# A minibinder against coproporphyrinogen III oxidase

The target, coproporphyrinogen III oxidase from Paenibacillaceae or possibly one domain of it: MPYHEFIVGDERAPLENVTWDKNVSIDDDFIVYINDSLAWIKSKGPSDAFHGFGLDLYGYTIIRDKESLNTFKNIISSWKELFLNAPPEFIITGNYGWEAGSDEGHYEKISVTRNELTASLSKLIEVIDTALETNQCVIHFGI

The starting binder, 63 residues long: SLRARRLARARETIARDFAGNTFVIDPRATHYIVAVRDPSGRVTLYHAFWTEEDRLYIRYEAR

Predicted structure:
């Protein structure tokens, strides 16, 4: 399963200076499921000249501004609270896919364990809070 | 290598599934990003990865 990784770091420090003890991996299925709401977060892409929104799903993203970090935290917290209303196990609908050579496909049905998901979201909130507390960034790595 | 052989197989497989289109494959650690250009010039992005049964699974962003 492809996953996105979120760490605390300084956008001006190379990855070799990153502390990996504050990180979280979130499955691509969940990132895609909530991605429209992530597009509300001001962020930076791979270029210093790029001031964009949301995540670069296939590259990397830097979320630095305090306002952006707080927006990110509020969005993730809201999703966590929403998912607390789900059964312990539930299904989300993913993207359309097929096996090569097949003339039929399907929208993916993704089995979710509520407690595993909300624990991952809590870790992401901790990453965001650490960045806020230490005046650093959240750095996101796509798939 | 296994990685190189799998990429070659993926390219051949994608060429068959997207006959009549051009495409570019960007290999990643656990999957491929595939950009497919149709005859009208429209480009669509897909993920592709090998299943446990050694079959190529392809999905695209449909929202």
């Amino acid at each position: 399963m492809p996953y996105h990784e979120f760490i605390v770091g300084d956008e001006r420090a190379p990855l070799e200076n990153v502390t990996w003890d504050k990180n979280v991996s979130i499955d691509d299925d969940f990132i895609v499921y909530i991605n429209d709401s992530l597009a509300w977060i001001k962020s930076k892409g791979p270029s210093d000249a790029f001031h964009g929104f949301g995540l670069d799903l296939y590259g990397y993203t830097i979320i630095r501004d305090k306002e952006s970090l707080n927006t990110f935290k509020n969005i993730i917290s809201s999703w966590k609270e929403l998912f607390l209303n789900a059964p312990p196990e539930f299904i989300i609908t993913g993207n359309y896919g097929w096996e090569a050579g097949s003339d039929e496909g399907h929208y993916e049905k993704i089995s979710v364990t509520r407690n595993e998901l909300t624990a991952s979201l809590s870790k992401l909130i901790e990453v965001i809070d650490t960045a806020l507390e230490t005046n650093q960034c959240v750095i996101h790595f796509g798939i | 290598s296994l990685r190189a052989r799998r990429l070659a197989r993926a390219r051949e497989t994608i060429a068959r599934d997207f006959a009549g289109n051009t495409f570019v494959i960007d290999p990643r650690a656990t999957h491929y990003i595939v950009a497919v250009r149709d005859p009208s010039g429209r480009v669509t992005l897909y993920h592709a990865f090998w299943t446990e049964e050694d079959r190529l699974y392809i999905r695209y962003e449909a929202r």

The site centered on a target strand running from N95 to E99. The binder's fourth strand paired with it through backbone hydrogen bonds, while binder D17 and F18 approached target W98. To one side lay the target's acidic D28, D29 and E108. A further patch, formed by target loop residues P2, Y58 and I143, met binder R28, H31, I33, L45 and H47.

All structures here were computed rather than measured, so every effect on binding should be read as a prediction. Each design was made from, and compared with, the best one so far, called the template.

## The binder's tail and the loop beside target I143

The first design changed R to Q at position 63, the binder's last residue, where arginine had only grazed target V32 and L57. The mutation was predicted to leave binding about as it was, and the template stayed. Glutamine found no lasting partner, although binder H47 picked up a contact with target P2. Probably neither terminal side chain engaged the target enough to matter.

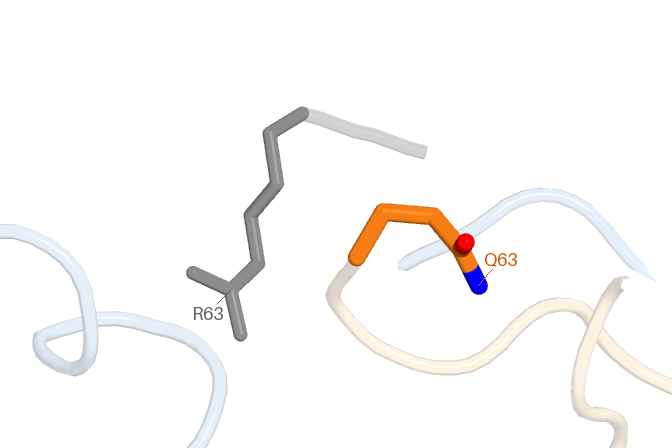
R to Q at position 63, with the old binder overlaid on the new pose and the old side chain gray, the new one orange and target residues blue, though none was near enough to draw here. Dashes in these pictures mark polar contacts in a single prediction; the text counts only contacts that most of the models share.

The next design combined H to F at position 31 with R to Q at position 63. The loop histidine had rested against target P2 and I143, and the arginine had skimmed V32 and L57. The predicted effect on binding was favorable, and both mutations entered the template. Binder F31 lay against target I143, Q63 touched target N95, and E61 gained a hydrogen bond to target Y58, which binder L45 no longer reached. Since the glutamine alone had changed little, phenylalanine was the likelier cause, perhaps because a nonpolar ring suits an isoleucine neighbor better than a polar imidazole does.

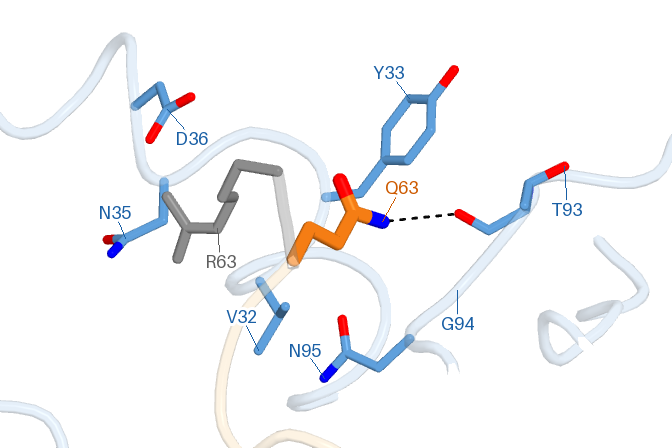
R to Q at position 63, shown with target residues including V32, N35, T93 and N95.

## Facing the acidic patch

On the fourth strand, R to H at position 59 replaced an arginine that formed a salt bridge with target E108. In this binder, the mutation reduced predicted binding, and it was dropped. Histidine only brushed target N95, Y96, G97 and E108. Binder Y57 also lost its hydrogen bond to E108, while binder F31 gained contact with target P2. Being shorter and mostly uncharged, histidine was presumably a poor substitute opposite a carboxylate.

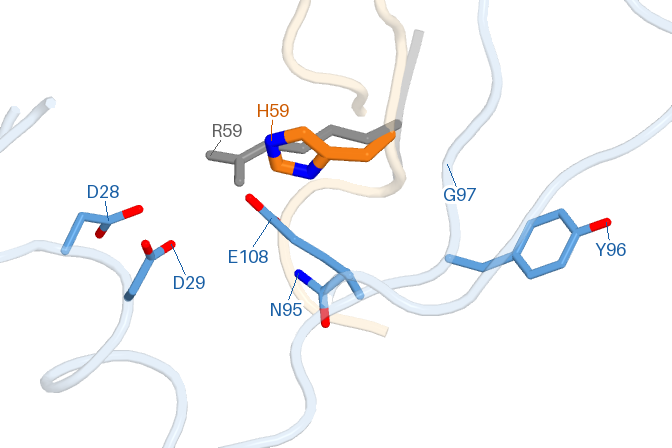
R to H at position 59, among target D28, D29, N95, Y96, G97 and E108.

## Around target W98

The mutation F to K at position 18 altered a binder loop residue whose ring had leaned on target W98. With lysine there, the complex was expected to form far less readily, so the template was kept. The variant could not be placed reliably on the target, leaving its contacts unknown. A flexible, charged side chain probably could not cover the indole as the phenyl ring had.

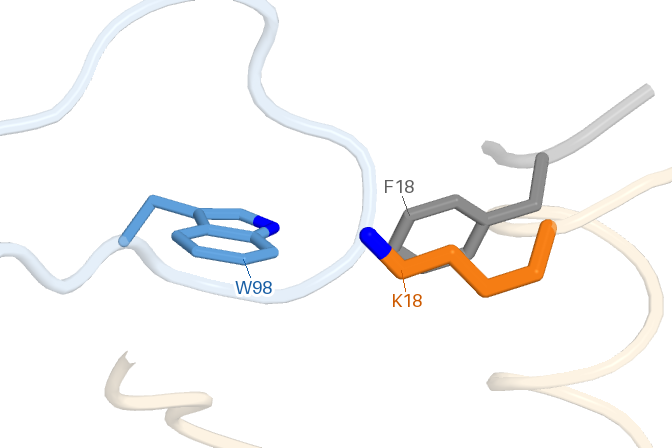
F to K at position 18, beside target W98.

Next door, in the binder's first helix, came D to K at position 17. Aspartate had hydrogen-bonded to target W98 and the backbone of G101 while resting against A100. This variant was predicted to bind far less strongly than the template and was set aside. Lysine lay against W98 and reached the backbone of target S102, but both original hydrogen bonds were gone, and binder I58 lost its packing with A100. This corner seemed to need a short hydrogen-bond acceptor, whereas lysine is a long donor.

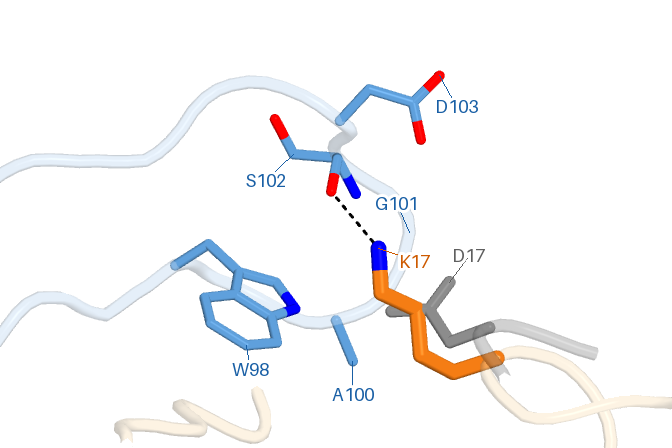
D to K at position 17, with target W98, A100, G101, S102 and D103.

## Along the paired strand and its neighbors

One design made two mutations on the fourth strand, L to F at position 56 and Y to E at position 57. Leucine had shared a backbone hydrogen bond with target A100. Tyrosine had spread across target G97, W98, E99, H106 and E108, hydrogen-bonding to the last. Together the mutations greatly weakened predicted binding, and neither was kept. No dependable pose emerged. Replacing a broad ring with a negative charge near two target glutamates was a plausible cause, but neither mutation was tested alone.

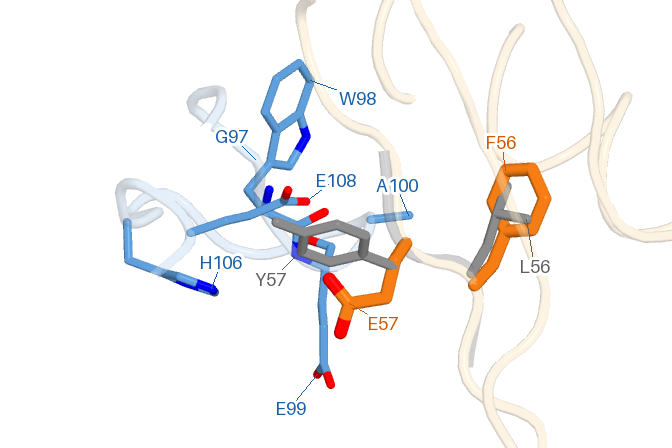
L to F at position 56 and Y to E at position 57, overlaid on the earlier design's pose, with target G97 through A100, H106 and E108.

Just past the strand, E to L at position 61 replaced a glutamate that lay against target Y58 and hydrogen-bonded to it, while its backbone bonded to target N95. The computed effect was unfavorable, and the template stood. Leucine still touched Y58, but binder H47 lost its own hydrogen bond to that tyrosine. The branched side chain may have crowded Y58 and disturbed how it met the binder.

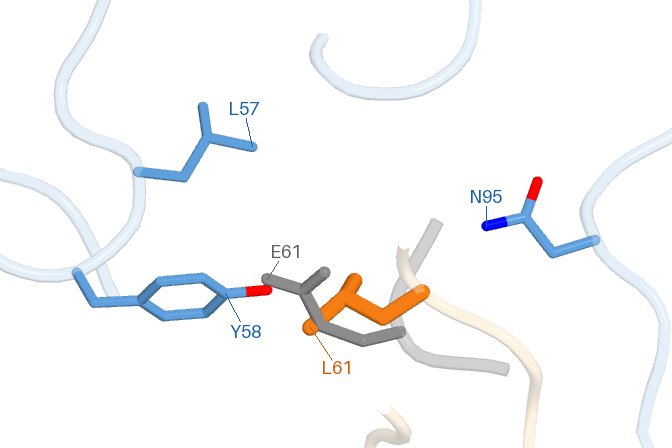
E to L at position 61, near target L57, Y58 and N95.

On the third strand, F to R at position 49 changed a residue with no persistent target contact. In this binder, the mutation did not appreciably alter predicted binding, and it was not adopted. Arginine likewise found no steady partner. Binder F31 gained contact with target P2, while binder H47 lost its hydrogen bond to target Y58, and binder Y57 and I58 slipped off target E99 and A100, respectively. Those shifts had little apparent net effect, and position 49 itself seemed to lie outside the interface.

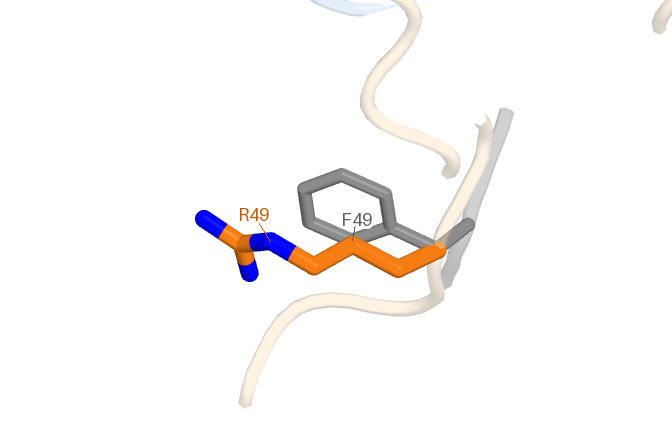
F to R at position 49, with no target residue close enough to show.

Back on the fourth strand, R to M at position 55 replaced an arginine that ran alongside target E99 and formed a salt bridge with it. With this mutation, the complex was predicted to form much less readily, so arginine stayed. The model gave no trustworthy placement for the variant. Methionine retains much of arginine's length but none of its charge, which suggested that the pairing with E99 mattered.

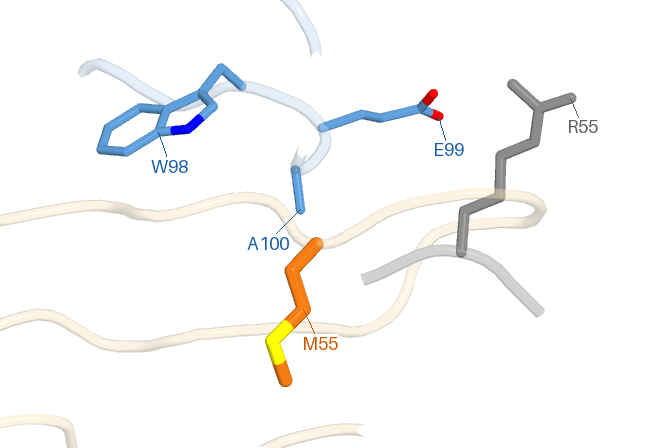
R to M at position 55, superimposed on the earlier design's pose, with target W98, E99 and A100.

The following design tried R to Y at position 59, again replacing the salt-bridge partner of target E108. In the model, this variant seemed to bind less strongly than the template, and it was discarded. Tyrosine made only glancing contact with target D28, Y96 and G97. Binder Y57 gained a hydrogen bond to target H106, and binder E61 lost its backbone bond to target N95. With both histidine and tyrosine falling short, the likely requirement was a positive charge on a long, flexible arm.

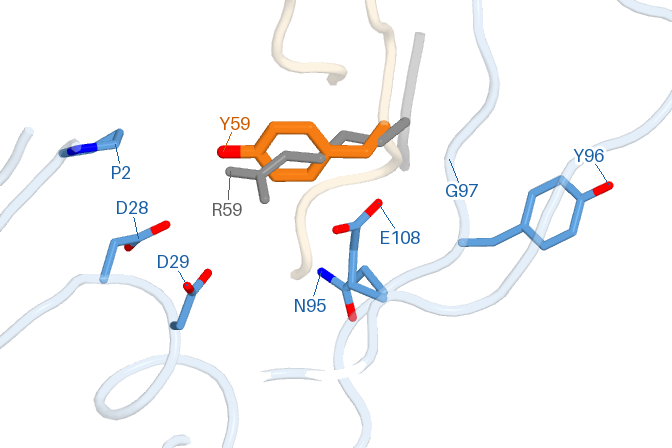
R to Y at position 59, with target residues including D28, D29, Y96, G97 and E108.

The mutation I to T at position 58 fell in the middle of the pairing. Isoleucine had bonded backbone to backbone with target W98 and tucked its side chain against W98 and A100. The change sharply weakened computed binding and was not carried forward. The variant's position on the target was too uncertain to read contacts from. Threonine suits a strand and offers the same backbone, so the loss probably came from its smaller, more polar side chain.

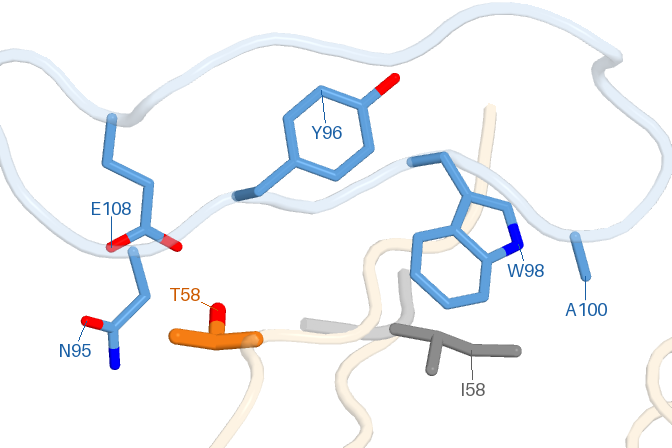
I to T at position 58, placed on the earlier design's pose, with target N95, Y96, W98, A100 and E108.

## The tail, the strand and the patch around target Y58

Another design made E to A at position 61, trimming the glutamate that had contacted target Y58 and, through its backbone, N95. The predicted effect was favorable, and this became the template. Alanine scarcely reached either residue, while binder F31 gained contact with target P2. The contacts did not readily explain the gain. Since alanine outranked both glutamate and leucine, a small side chain may simply have fitted best here, and glutamate's hydrogen bond may not have repaid the cost of stripping water from its charge.

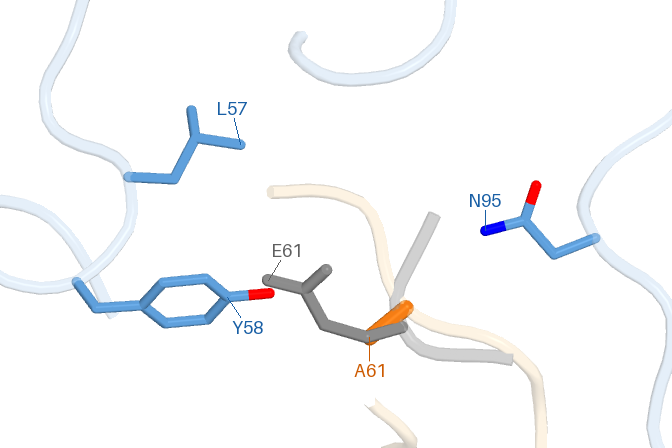
E to A at position 61, next to target L57, Y58 and N95.

Then Q to R at position 63 restored the original terminal residue, replacing a glutamine that now only grazed target L57. In this binder, the mutation left predicted binding essentially unaltered, so glutamine remained. Arginine hydrogen-bonded to the backbone of target T93, and the backbone of binder A61 bonded to target N95, but binder A62 lost contact with target V32. The tail appeared able to trade contacts with little consequence.

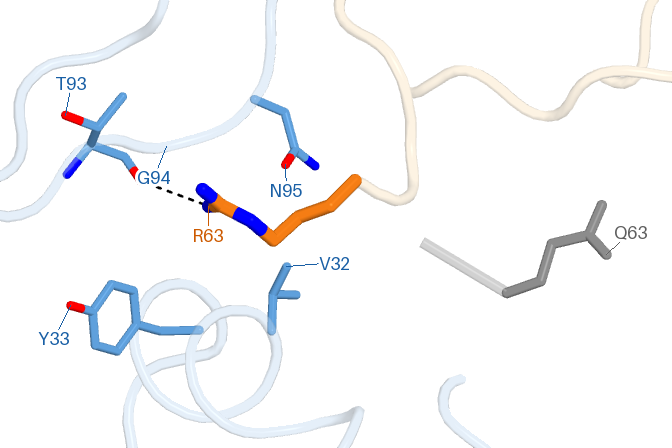
Q to R at position 63, with the old binder overlaid on the new pose, near target V32, Y33, T93, G94 and N95.

The next design paired F to L at position 31 with I to A at position 58. Phenylalanine had covered target P2 and I143, while isoleucine had rested on target W98 and A100 and bonded to the W98 backbone. With both mutations, the complex was expected to form far less readily, and the template was retained. No credible bound arrangement was found. Both changes removed nonpolar surface. The earlier threonine result made position 58 a reasonable suspect, but the two contributions could not be separated.

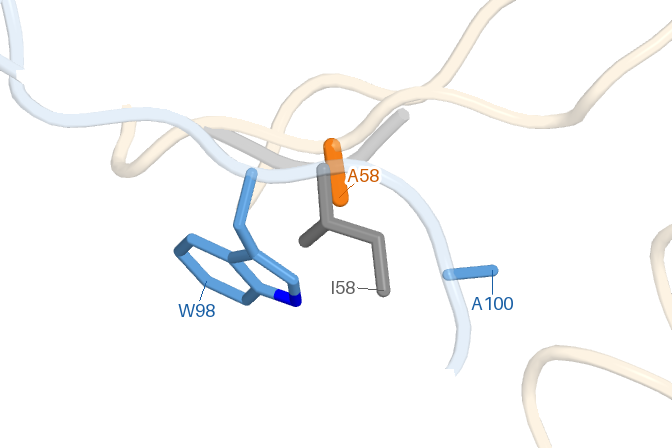
I to A at position 58, beside target W98 and A100.

In the tail, A to E at position 61 was combined with A to R at position 62. Binder A61 had lightly touched target Y58 and N95, while A62 had sat against target V32 and hydrogen-bonded through its backbone to Y58. This variant was predicted to bind less strongly than the template and was not kept. Glutamate recovered its former contacts with Y58 and N95, and the backbone of binder Q63 also bonded to N95. Arginine, however, lost both of alanine's contacts and merely brushed target N35, L57 and N95. Glutamate had already ranked below alanine at position 61, so whether the bulky arginine added a penalty remained uncertain.

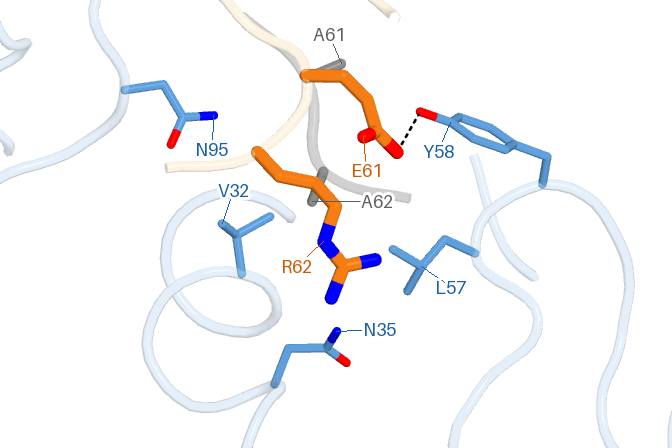
A to E at position 61 and A to R at position 62, with target V32, N35, L57, Y58 and N95.

On the second strand, I to L at position 33 reshaped a side chain that pressed against target Y58. The mutation strengthened predicted binding and was taken into the template. Leucine met the same tyrosine, and the only other change was the loss of a salt bridge between binder R59 and target D28. The contacts therefore did not account for the improvement, although moving the branch point outward may have given a closer fit to the ring.

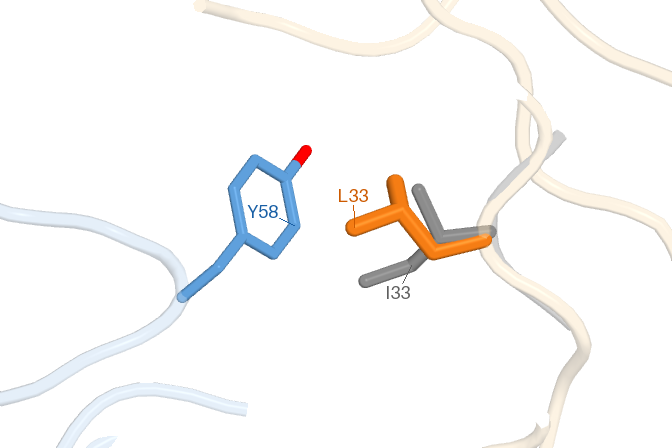
I to L at position 33, against target Y58.

## The whole interface

That last template was the best design overall: SLRARRLARARETIARDFAGNTFVIDPRATFYLVAVRDPSGRVTLYHAFWTEEDRLYIRYAAQ

It carried H to F at position 31, I to L at position 33, E to A at position 61 and R to Q at position 63. Its predicted binding ranked far above that of the starting binder, and its interface was modeled with confidence.

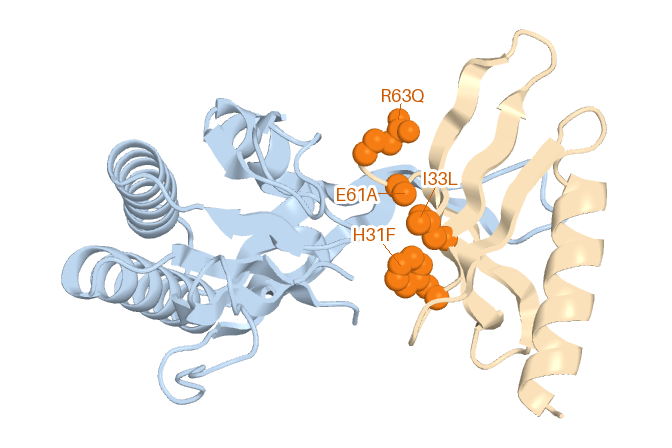
The final complex, with the target pale blue, the binder pale orange and the side chains that differ from the start shown as orange spheres.

The predictions favored a binder strand paired with target Y96, W98 and A100 through the backbones of positions 60, 58 and 56. Around target W98, they favored substantial nonpolar side chains, as in binder F18 and I58, together with a short acceptor, D17. Arginines at positions 55 and 59 answered the target's acids, the first meeting E99 and the second D29 and E108. Binder Y57 lay between them, although its role was tested only in a double mutation.

Near target Y58 and I143, the models preferred phenylalanine at binder position 31, leucine at 33 and a small residue at 61, with A62 resting against target V32. Positions 49 and 63 tolerated the substitutions tried. The predictions argued against lysine at 17 or 18, a smaller polar residue at 58, extra bulk at 61, and giving up the positive charge at either 55 or 59.